Mutations in a nanobody designed against a Bacillaceae glutaredoxin domain-containing protein

Target, a glutaredoxin domain-containing protein from Bacillaceae: MEQLTLYTITSCIECGKIKSYLNKKEIPFEEINLFEQPNKQQELLNYTGDSIVPTIIHMGKVLEIGDL

Starting nanobody (both chains numbered sequentially): QVQLQESGGGLVQPGGSLRLSCAASGLTSSDYIVGWFRQAPGKEREFVAMIMWNSGSTDYADSVKGRFTISRDNGKNTVYLQMDSLKPEDTAVYYCAAISISRYRASLRNIEFSWGQGTQVTVSS

This is the structural model for those sequences.
Amino acid sequence: MEQLTLYTITSCIECGKIKSYLNKKEIPFEEINLFEQPNKQQELLNYTGDSIVPTIIHMGKVLEIGDL
Amino acid sequence: QVQLQESGGGLVQPGGSLRLSCAASGLTSSDYIVGWFRQAPGKEREFVAMIMWNSGSTDYADSVKGRFTISRDNGKNTVYLQMDSLKPEDTAVYYCAAISISRYRASLRNIEFSWGQGTQVTVSS
């Protein structure tokens, strides 16, 4: 079963809030920071049509925070 | 429309110094992040340093911390990377990037990267 993937950038307040929420709920996730791995931007474009952060992906689908 | 032009690359001996420049045009917002990235042969592009355009806040990759300094010149819309104590493993093409952050919805942000064409840095005896 695939883990949640959270796409972020550095110095992103909203990304930090999502990470805090996931940690508080003890939901495991992998973080992909687009500044650290800019080549991963293409994956995000494939999911959303734009480079939107923060974005949570699970099982090939974009999740909203309310789905957790 | 953001356009970026790097300069200042070259050949330098280990322990030497270089100063890279990134001339930026089309910066109309105070919410840009400008950064330096590098790509060595056979490797993926990696983060080196960044500066928030408005606040001047900086961050660095661990591998360059204490040796590289990013700074800006508000009068010329130019960002600099001062590289000291250069090592052979710093050899790469160095790219300047501007990252614009705009509101997409409530808590979501749209991120747009604009890249320069790169400048070669070679550290070799």

Nothing was measured in the laboratory; all structures and effects on binding are model predictions.

Candidate 1. With L108I+N110S+F113D swapped in, the nanobody was predicted to bind more weakly than the starting design, which remained the current lead. In its CDR3 loop, Leu108 and Asn110 had rested against target Ile52, and Phe113 against target Phe35 and Gln41. The variant could not be placed reliably on the target. Putting a charged aspartate beside an aromatic target residue may have been costly, although the three mutations could not be separated.

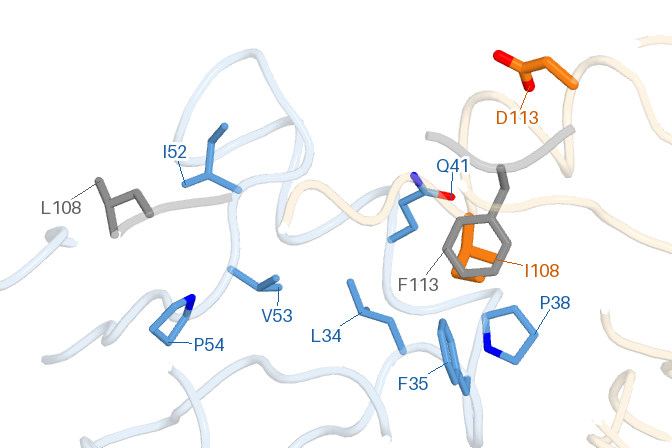
L108I and F113D overlaid on the earlier pose near target Phe35, Gln41 and Ile52, with old side chains gray, new ones orange and target residues blue. In every panel, a dashed line is a polar contact in that particular model; a bond that most other predictions lack is treated as absent in the text.

Candidate 2. When I99V+R109I was examined, predicted binding was essentially unaffected, and neither mutation was kept. In CDR3, Val99 preserved the contact with target Phe35 and added target Ile9. Ile109 retained the backbone hydrogen bond to target Val53 and also packed against that residue and Cys12. Other packing was gained, but binder Glu44 lost its hydrogen bond to target Asn39 and binder Ile101 left target Ile9, so gains and losses may have cancelled.

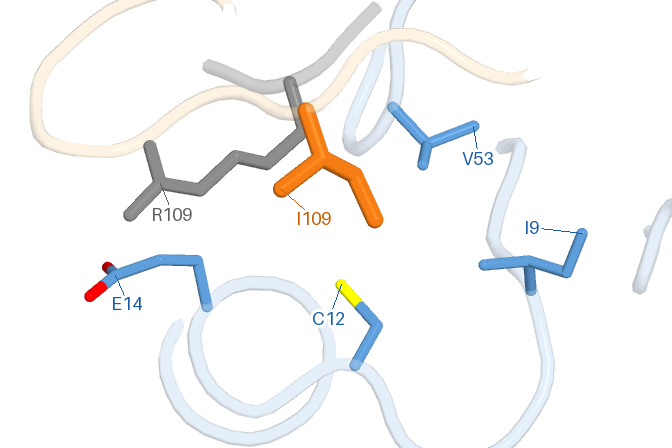
R109I with target Ile9, Cys12, Glu14 and Val53.

Candidate 3. The N110Q+I111Q variant was expected to bind more weakly than the current lead and was dropped. Binder Asn110 had touched target Ile52, while Ile111 had packed against target Ile9 and Val53 and formed a backbone hydrogen bond with Ser51. No dependable binding mode emerged. Glutamine at 111 would bring a polar amide into a hydrophobic patch, a plausible cause of the loss.

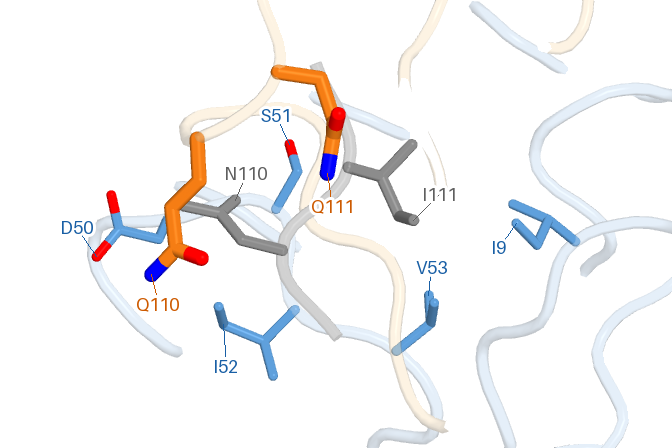
I111Q and N110Q overlaid on the earlier pose, with target Ile9, Ser51, Ile52 and Val53.

Candidate 4. For I99R+Y104F, the predicted outcome was a loss of affinity, and the lead was unchanged. Binder Ile99 had lain against target Phe35, and Tyr104 in CDR3 against target Ile52; the variant's position was uncertain. Phenylalanine preserves the tyrosine ring, so suspicion fell mainly on the long, charged arginine at a nonpolar contact.

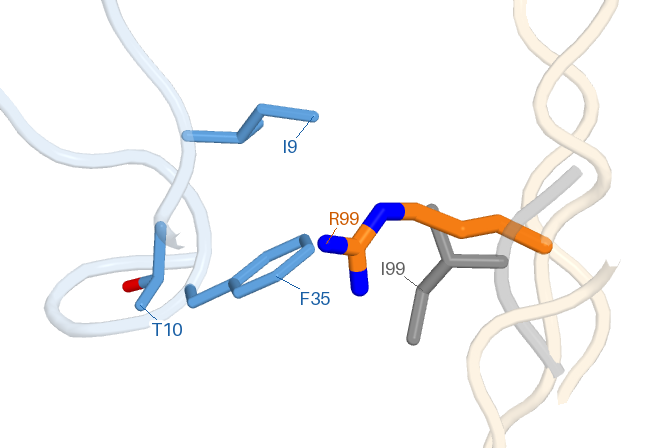
I99R overlaid on the earlier pose, with target Ile9, Thr10 and Phe35.

Candidate 5. Tighter binding was computed for R105S+R109Y, which became the current lead. Binder position 105, in CDR3, had no consistent target contact before or after. Tyr109 kept the backbone hydrogen bond to target Val53 and added packing against Cys12 and Glu14, which Arg109 had lacked. The broad ring probably covered this surface better, though a contribution from R105S could not be excluded.

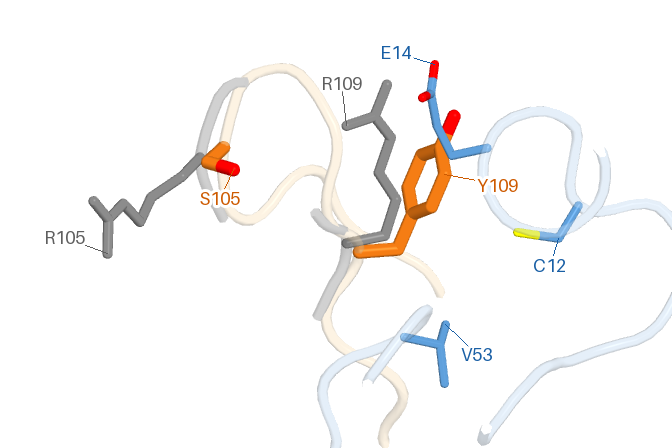
R109Y and R105S with target Cys12, Glu14 and Val53.

Candidate 6. L108I+F113L was classed as strongly affinity-lowering in the predictions and was discarded. In the current lead, Leu108 met target Ile52 and Pro54, and Phe113 spanned target Leu34, Pro38 and Gln41. The variant found no well-defined position. Both replacements were hydrophobic, which suggested that shape mattered as well: leucine lacks the flat face and reach of phenylalanine.

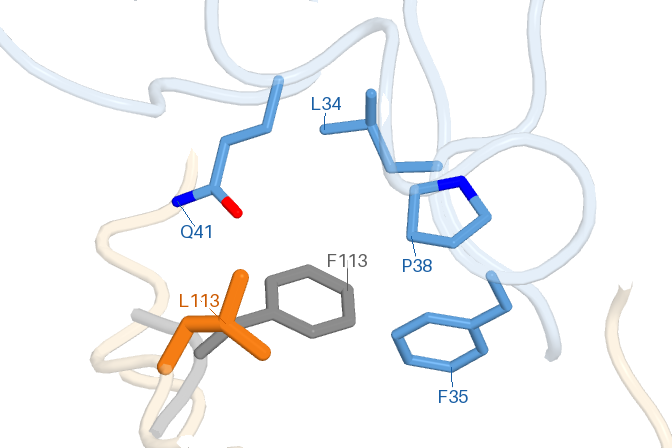
F113L overlaid on the earlier pose, with target Leu34, Phe35, Pro38 and Gln41.

Candidate 7. Swapping in L108F+F113H gave a much weaker predicted binder, and the current lead stood. The same two binder sites were altered, and again the complex could not be modelled with confidence. Histidine kept a ring at 113, but a smaller, more polar one may have suited target Leu34 and Pro38 poorly. Phenylalanine at 108 may also have crowded target Ile52 and Pro54.

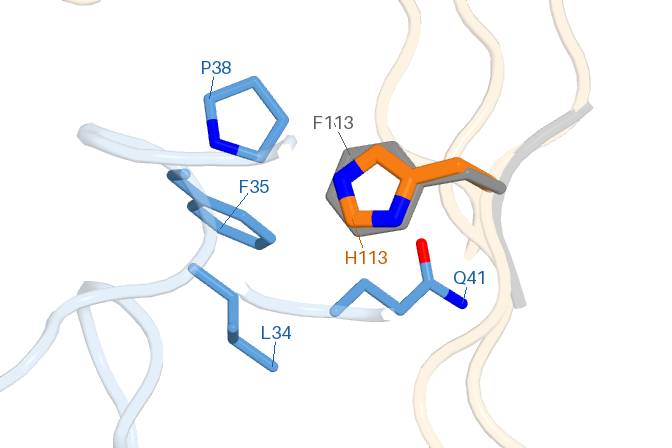
F113H overlaid on the earlier pose, with target Leu34, Phe35, Pro38 and Gln41.

Candidate 8. M52I+I99V was examined next and enhanced predicted binding, so both mutations were carried forward. In CDR2, Met52 had made no steady contact in the current lead, whereas the new isoleucine packed against target Ser11. Binder Val99 stayed on target Phe35, which framework Phe47 now also reached, and binder Ile111 added packing with target Leu34 and Ser51. The smaller valine may have let its neighbours settle closer, but the gain belonged to the pair.

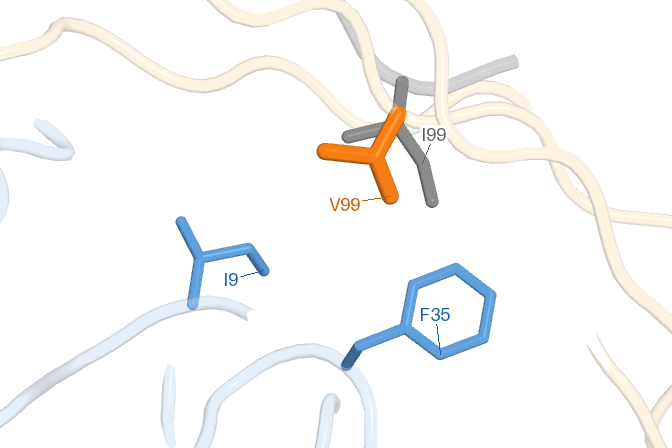
I99V with target Ile9 and Phe35.

Candidate 9. Binding of the Y109F+F113S variant was expected to be far weaker than that of the current lead, and it was set aside. Binder Tyr109 had covered target Cys12 and Glu14, and Phe113 now engaged target Leu34, Phe35, Pro38 and Gln41. The variant had no reliable placement. Losing the whole ring at 113 seemed a likelier cause than losing a hydroxyl at 109.

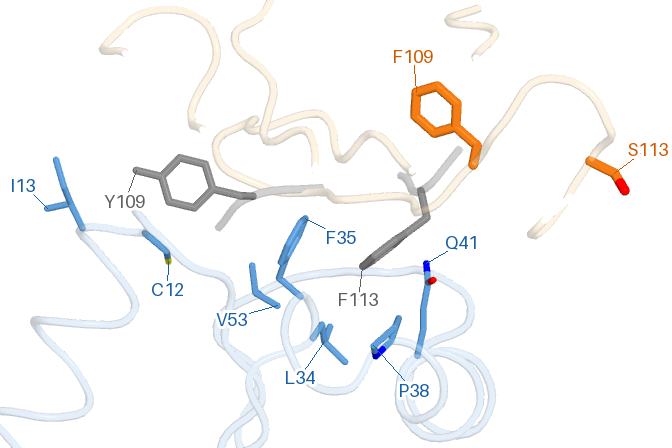
Y109F and F113S overlaid on the earlier pose, with target Cys12, Leu34, Phe35, Pro38 and Gln41.

Candidate 10. The prediction for Y104F+F113L was reduced affinity, leaving the lead as it was. Binder Phe104 packed against target Ile52 just as tyrosine had. Leu113, however, held only target Pro38 and gave up Leu34, Phe35 and Gln41. This supported the inference that the phenylalanine ring bridges a patch too wide for leucine.

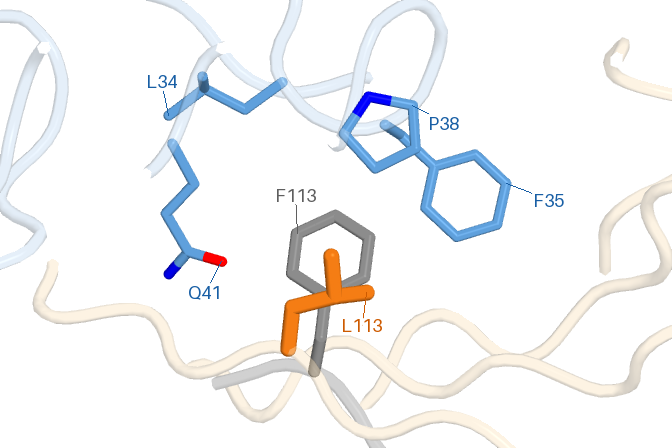
F113L with target Leu34, Phe35, Pro38 and Gln41.

Candidate 11. Much weaker binding was computed for M50N+I111W, which was not retained. Met50 in CDR2 had packed against target Thr10 and Phe35, and binder Ile111 had sat among target Ile9, Leu34, Ser51 and Val53. No convincing complex was obtained. Asparagine offers less nonpolar surface than methionine, and tryptophan may have been too bulky for the site at 111; either could have been responsible.

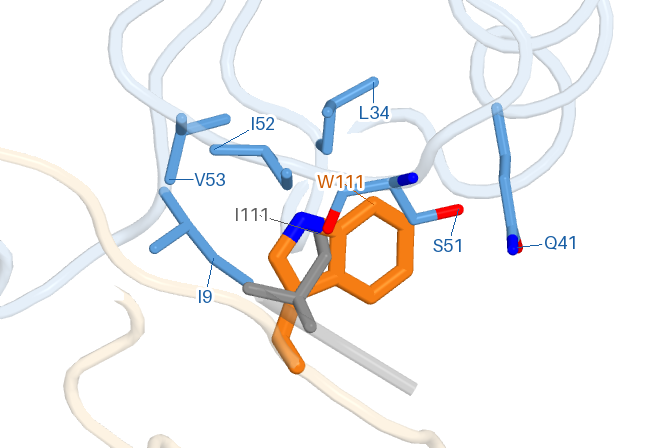
I111W with target Ile9, Leu34, Ser51 and Val53.

Candidate 12. Y104R+L108I was predicted to be roughly affinity-preserving and did not displace the current lead. Binder Arg104 stayed against target Ile52 and formed a salt bridge with target Asp50, while Val99 gained target Ile9. Against this, binder Ile108 kept target Ile52 but lost Pro54, and Asn110 lost its contact with target Ile52. The tolerance of L108I here pointed to position 113 as the likelier problem in candidates 1 and 6.

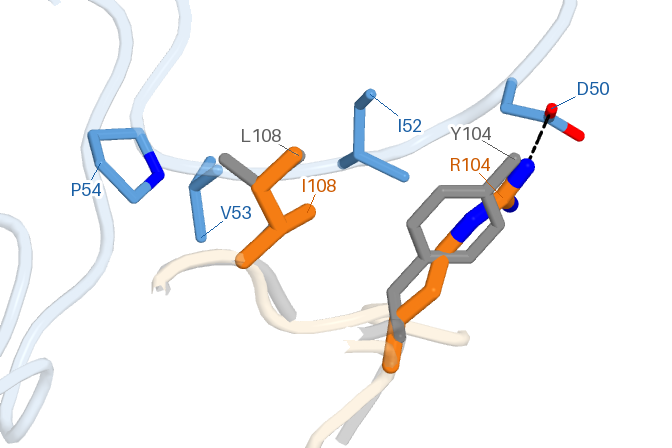
L108I and Y104R with target Asp50, Ile52, Val53 and Pro54.

Candidate 13. With N110R+I111L swapped in, the nanobody was predicted to bind more strongly and became the current lead. Binder Arg110 kept the contact with target Ile52 and formed a salt bridge with target Asp50, a combination suited to arginine's long aliphatic stem and charged tip. Leu111 no longer packed on target Ser51 but kept the backbone hydrogen bond to it, along with contacts to Ile9, Leu34 and Val53. Ile33 in CDR1 also reached target Ile9. The charge pair probably helped, although it was not tested alone.

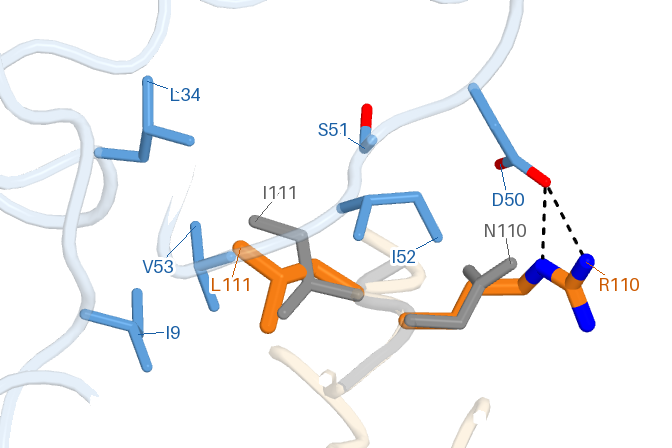
I111L and N110R with target Ile9, Leu34, Asp50, Ile52 and Val53.

Candidate 14. On examination, G35N+R110F+F113L sharply diminished predicted binding and was rejected. Gly35 in CDR1 had only grazed target Phe35, and may have left little room for a side chain. Phenylalanine at binder position 110 could not form the salt bridge with target Asp50, and the ring at 113 was removed again. With the variant's placement uncertain, the loss could not be apportioned.

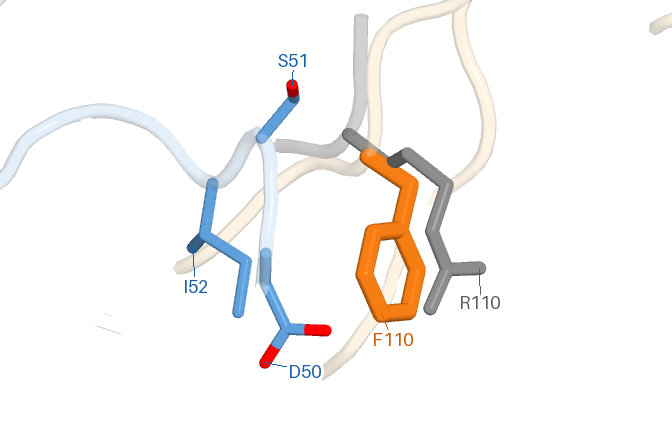
R110F overlaid on the earlier pose, with target Asp50, Ser51 and Ile52.

Candidate 15. The V34I+S100A+Y104F variant was expected to bind more strongly than the current lead, and replaced it. Binder residue 34, in CDR1, still only brushed target Phe35; residue 100, in CDR3, still had no steady contact; and Phe104 remained on target Ile52. Binder Ile101 regained target Ile9, but the contacts otherwise did little to explain the gain. The presence of Y104F here suggested that its partner mutations had driven the losses in candidates 4 and 10.

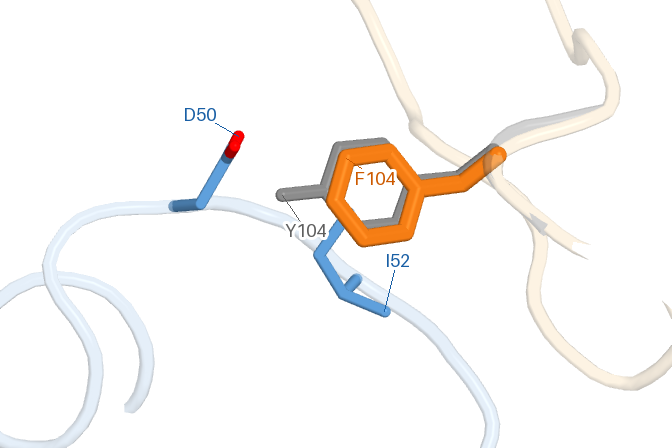
Y104F with target Asp50 and Ile52.

Candidate 16. For S102R+S107T+L108A, all in CDR3, a gain of affinity was predicted, and the variant became the current lead. Binder position 102 had no steady contact either way, and Thr107, like serine, only skimmed target Glu14, Val53 and Pro54. Ala108 gave up leucine's packing on target Ile52 and Pro54 for marginal contacts, so a large side chain appeared unnecessary there. Framework Glu44 recovered its hydrogen bond to target Asn39, but the mutated residues' own contacts did not account for the improvement.

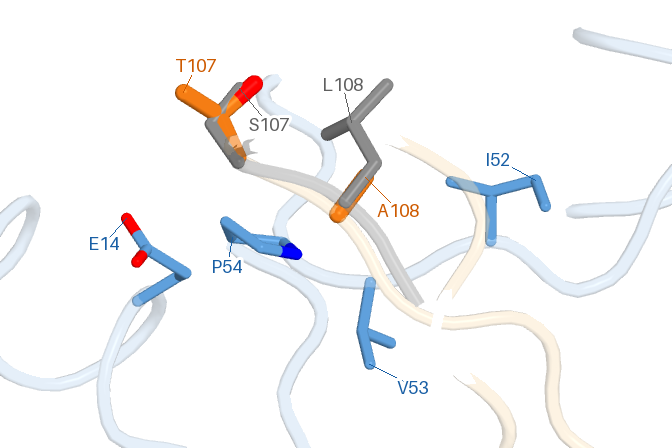
L108A and S107T with target Glu14, Ile52, Val53 and Pro54.

Candidate 17. Weaker binding was computed for M50V+I52P, and neither mutation was adopted. In CDR2, Val50 still packed against target Thr10 and Phe35, and Pro52 packed against target Ser11, which isoleucine by then barely reached. The losses lay elsewhere: binder Glu44, Ile101 and Phe113 parted from target Asn39, Ile9 and Phe35, respectively. A shorter side chain at 50 or the rigid proline may have shifted how the nanobody sat.

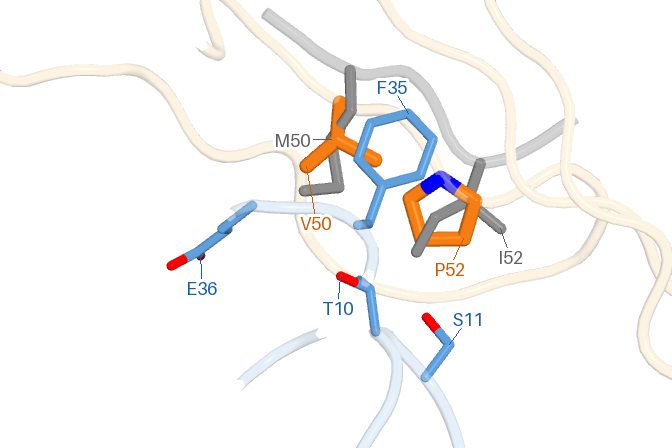
M50V and I52P with target Thr10, Ser11, Phe35 and Glu36.

Candidate 16 was the best design overall, with a confidently modelled interface and much stronger predicted binding than the starting nanobody. It carried V34I+M52I+I99V+S100A+S102R+Y104F+R105S+S107T+L108A+R109Y+N110R+I111L.

Final sequence: QVQLQESGGGLVQPGGSLRLSCAASGLTSSDYIIGWFRQAPGKEREFVAMIIWNSGSTDYADSVKGRFTISRDNGKNTVYLQMDSLKPEDTAVYYCAAVAIRRFSATAYRLEFSWGQGTQVTVSS

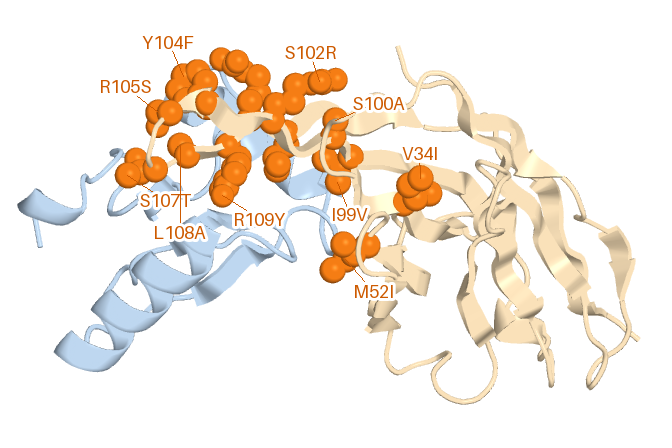
The final complex, with the target pale blue, the binder pale orange and side chains that differ from the start as orange spheres.

The predictions favored a nonpolar surface around target Phe35 and Pro38, supplied by binder Ile33, Phe37, Phe47, Met50, Val99, Phe113 and Trp115. Phenylalanine at 113 appeared especially important, since every candidate that replaced it fared worse, though always alongside other mutations. Binder position 111 suited a medium-sized aliphatic residue against target Ile9, Leu34 and Val53, and the backbones of binder residues 109 and 111 hydrogen-bonded to target Val53 and Ser51. Tyrosine at 109 covered target Cys12 and Glu14, while position 104 accepted several large side chains against target Ile52.

The models also favored arginine opposite the target's acidic residues, with binder Arg110 pairing with Asp50 and binder Arg103 with Glu14. Binder Asp59 remained close to the like-charged target Glu36, an untested possible liability. The changes to avoid, judging from combined mutations, were replacing Phe113, placing a polar or very bulky residue at 111, introducing arginine at 99, and exchanging Met50 for a shorter side chain.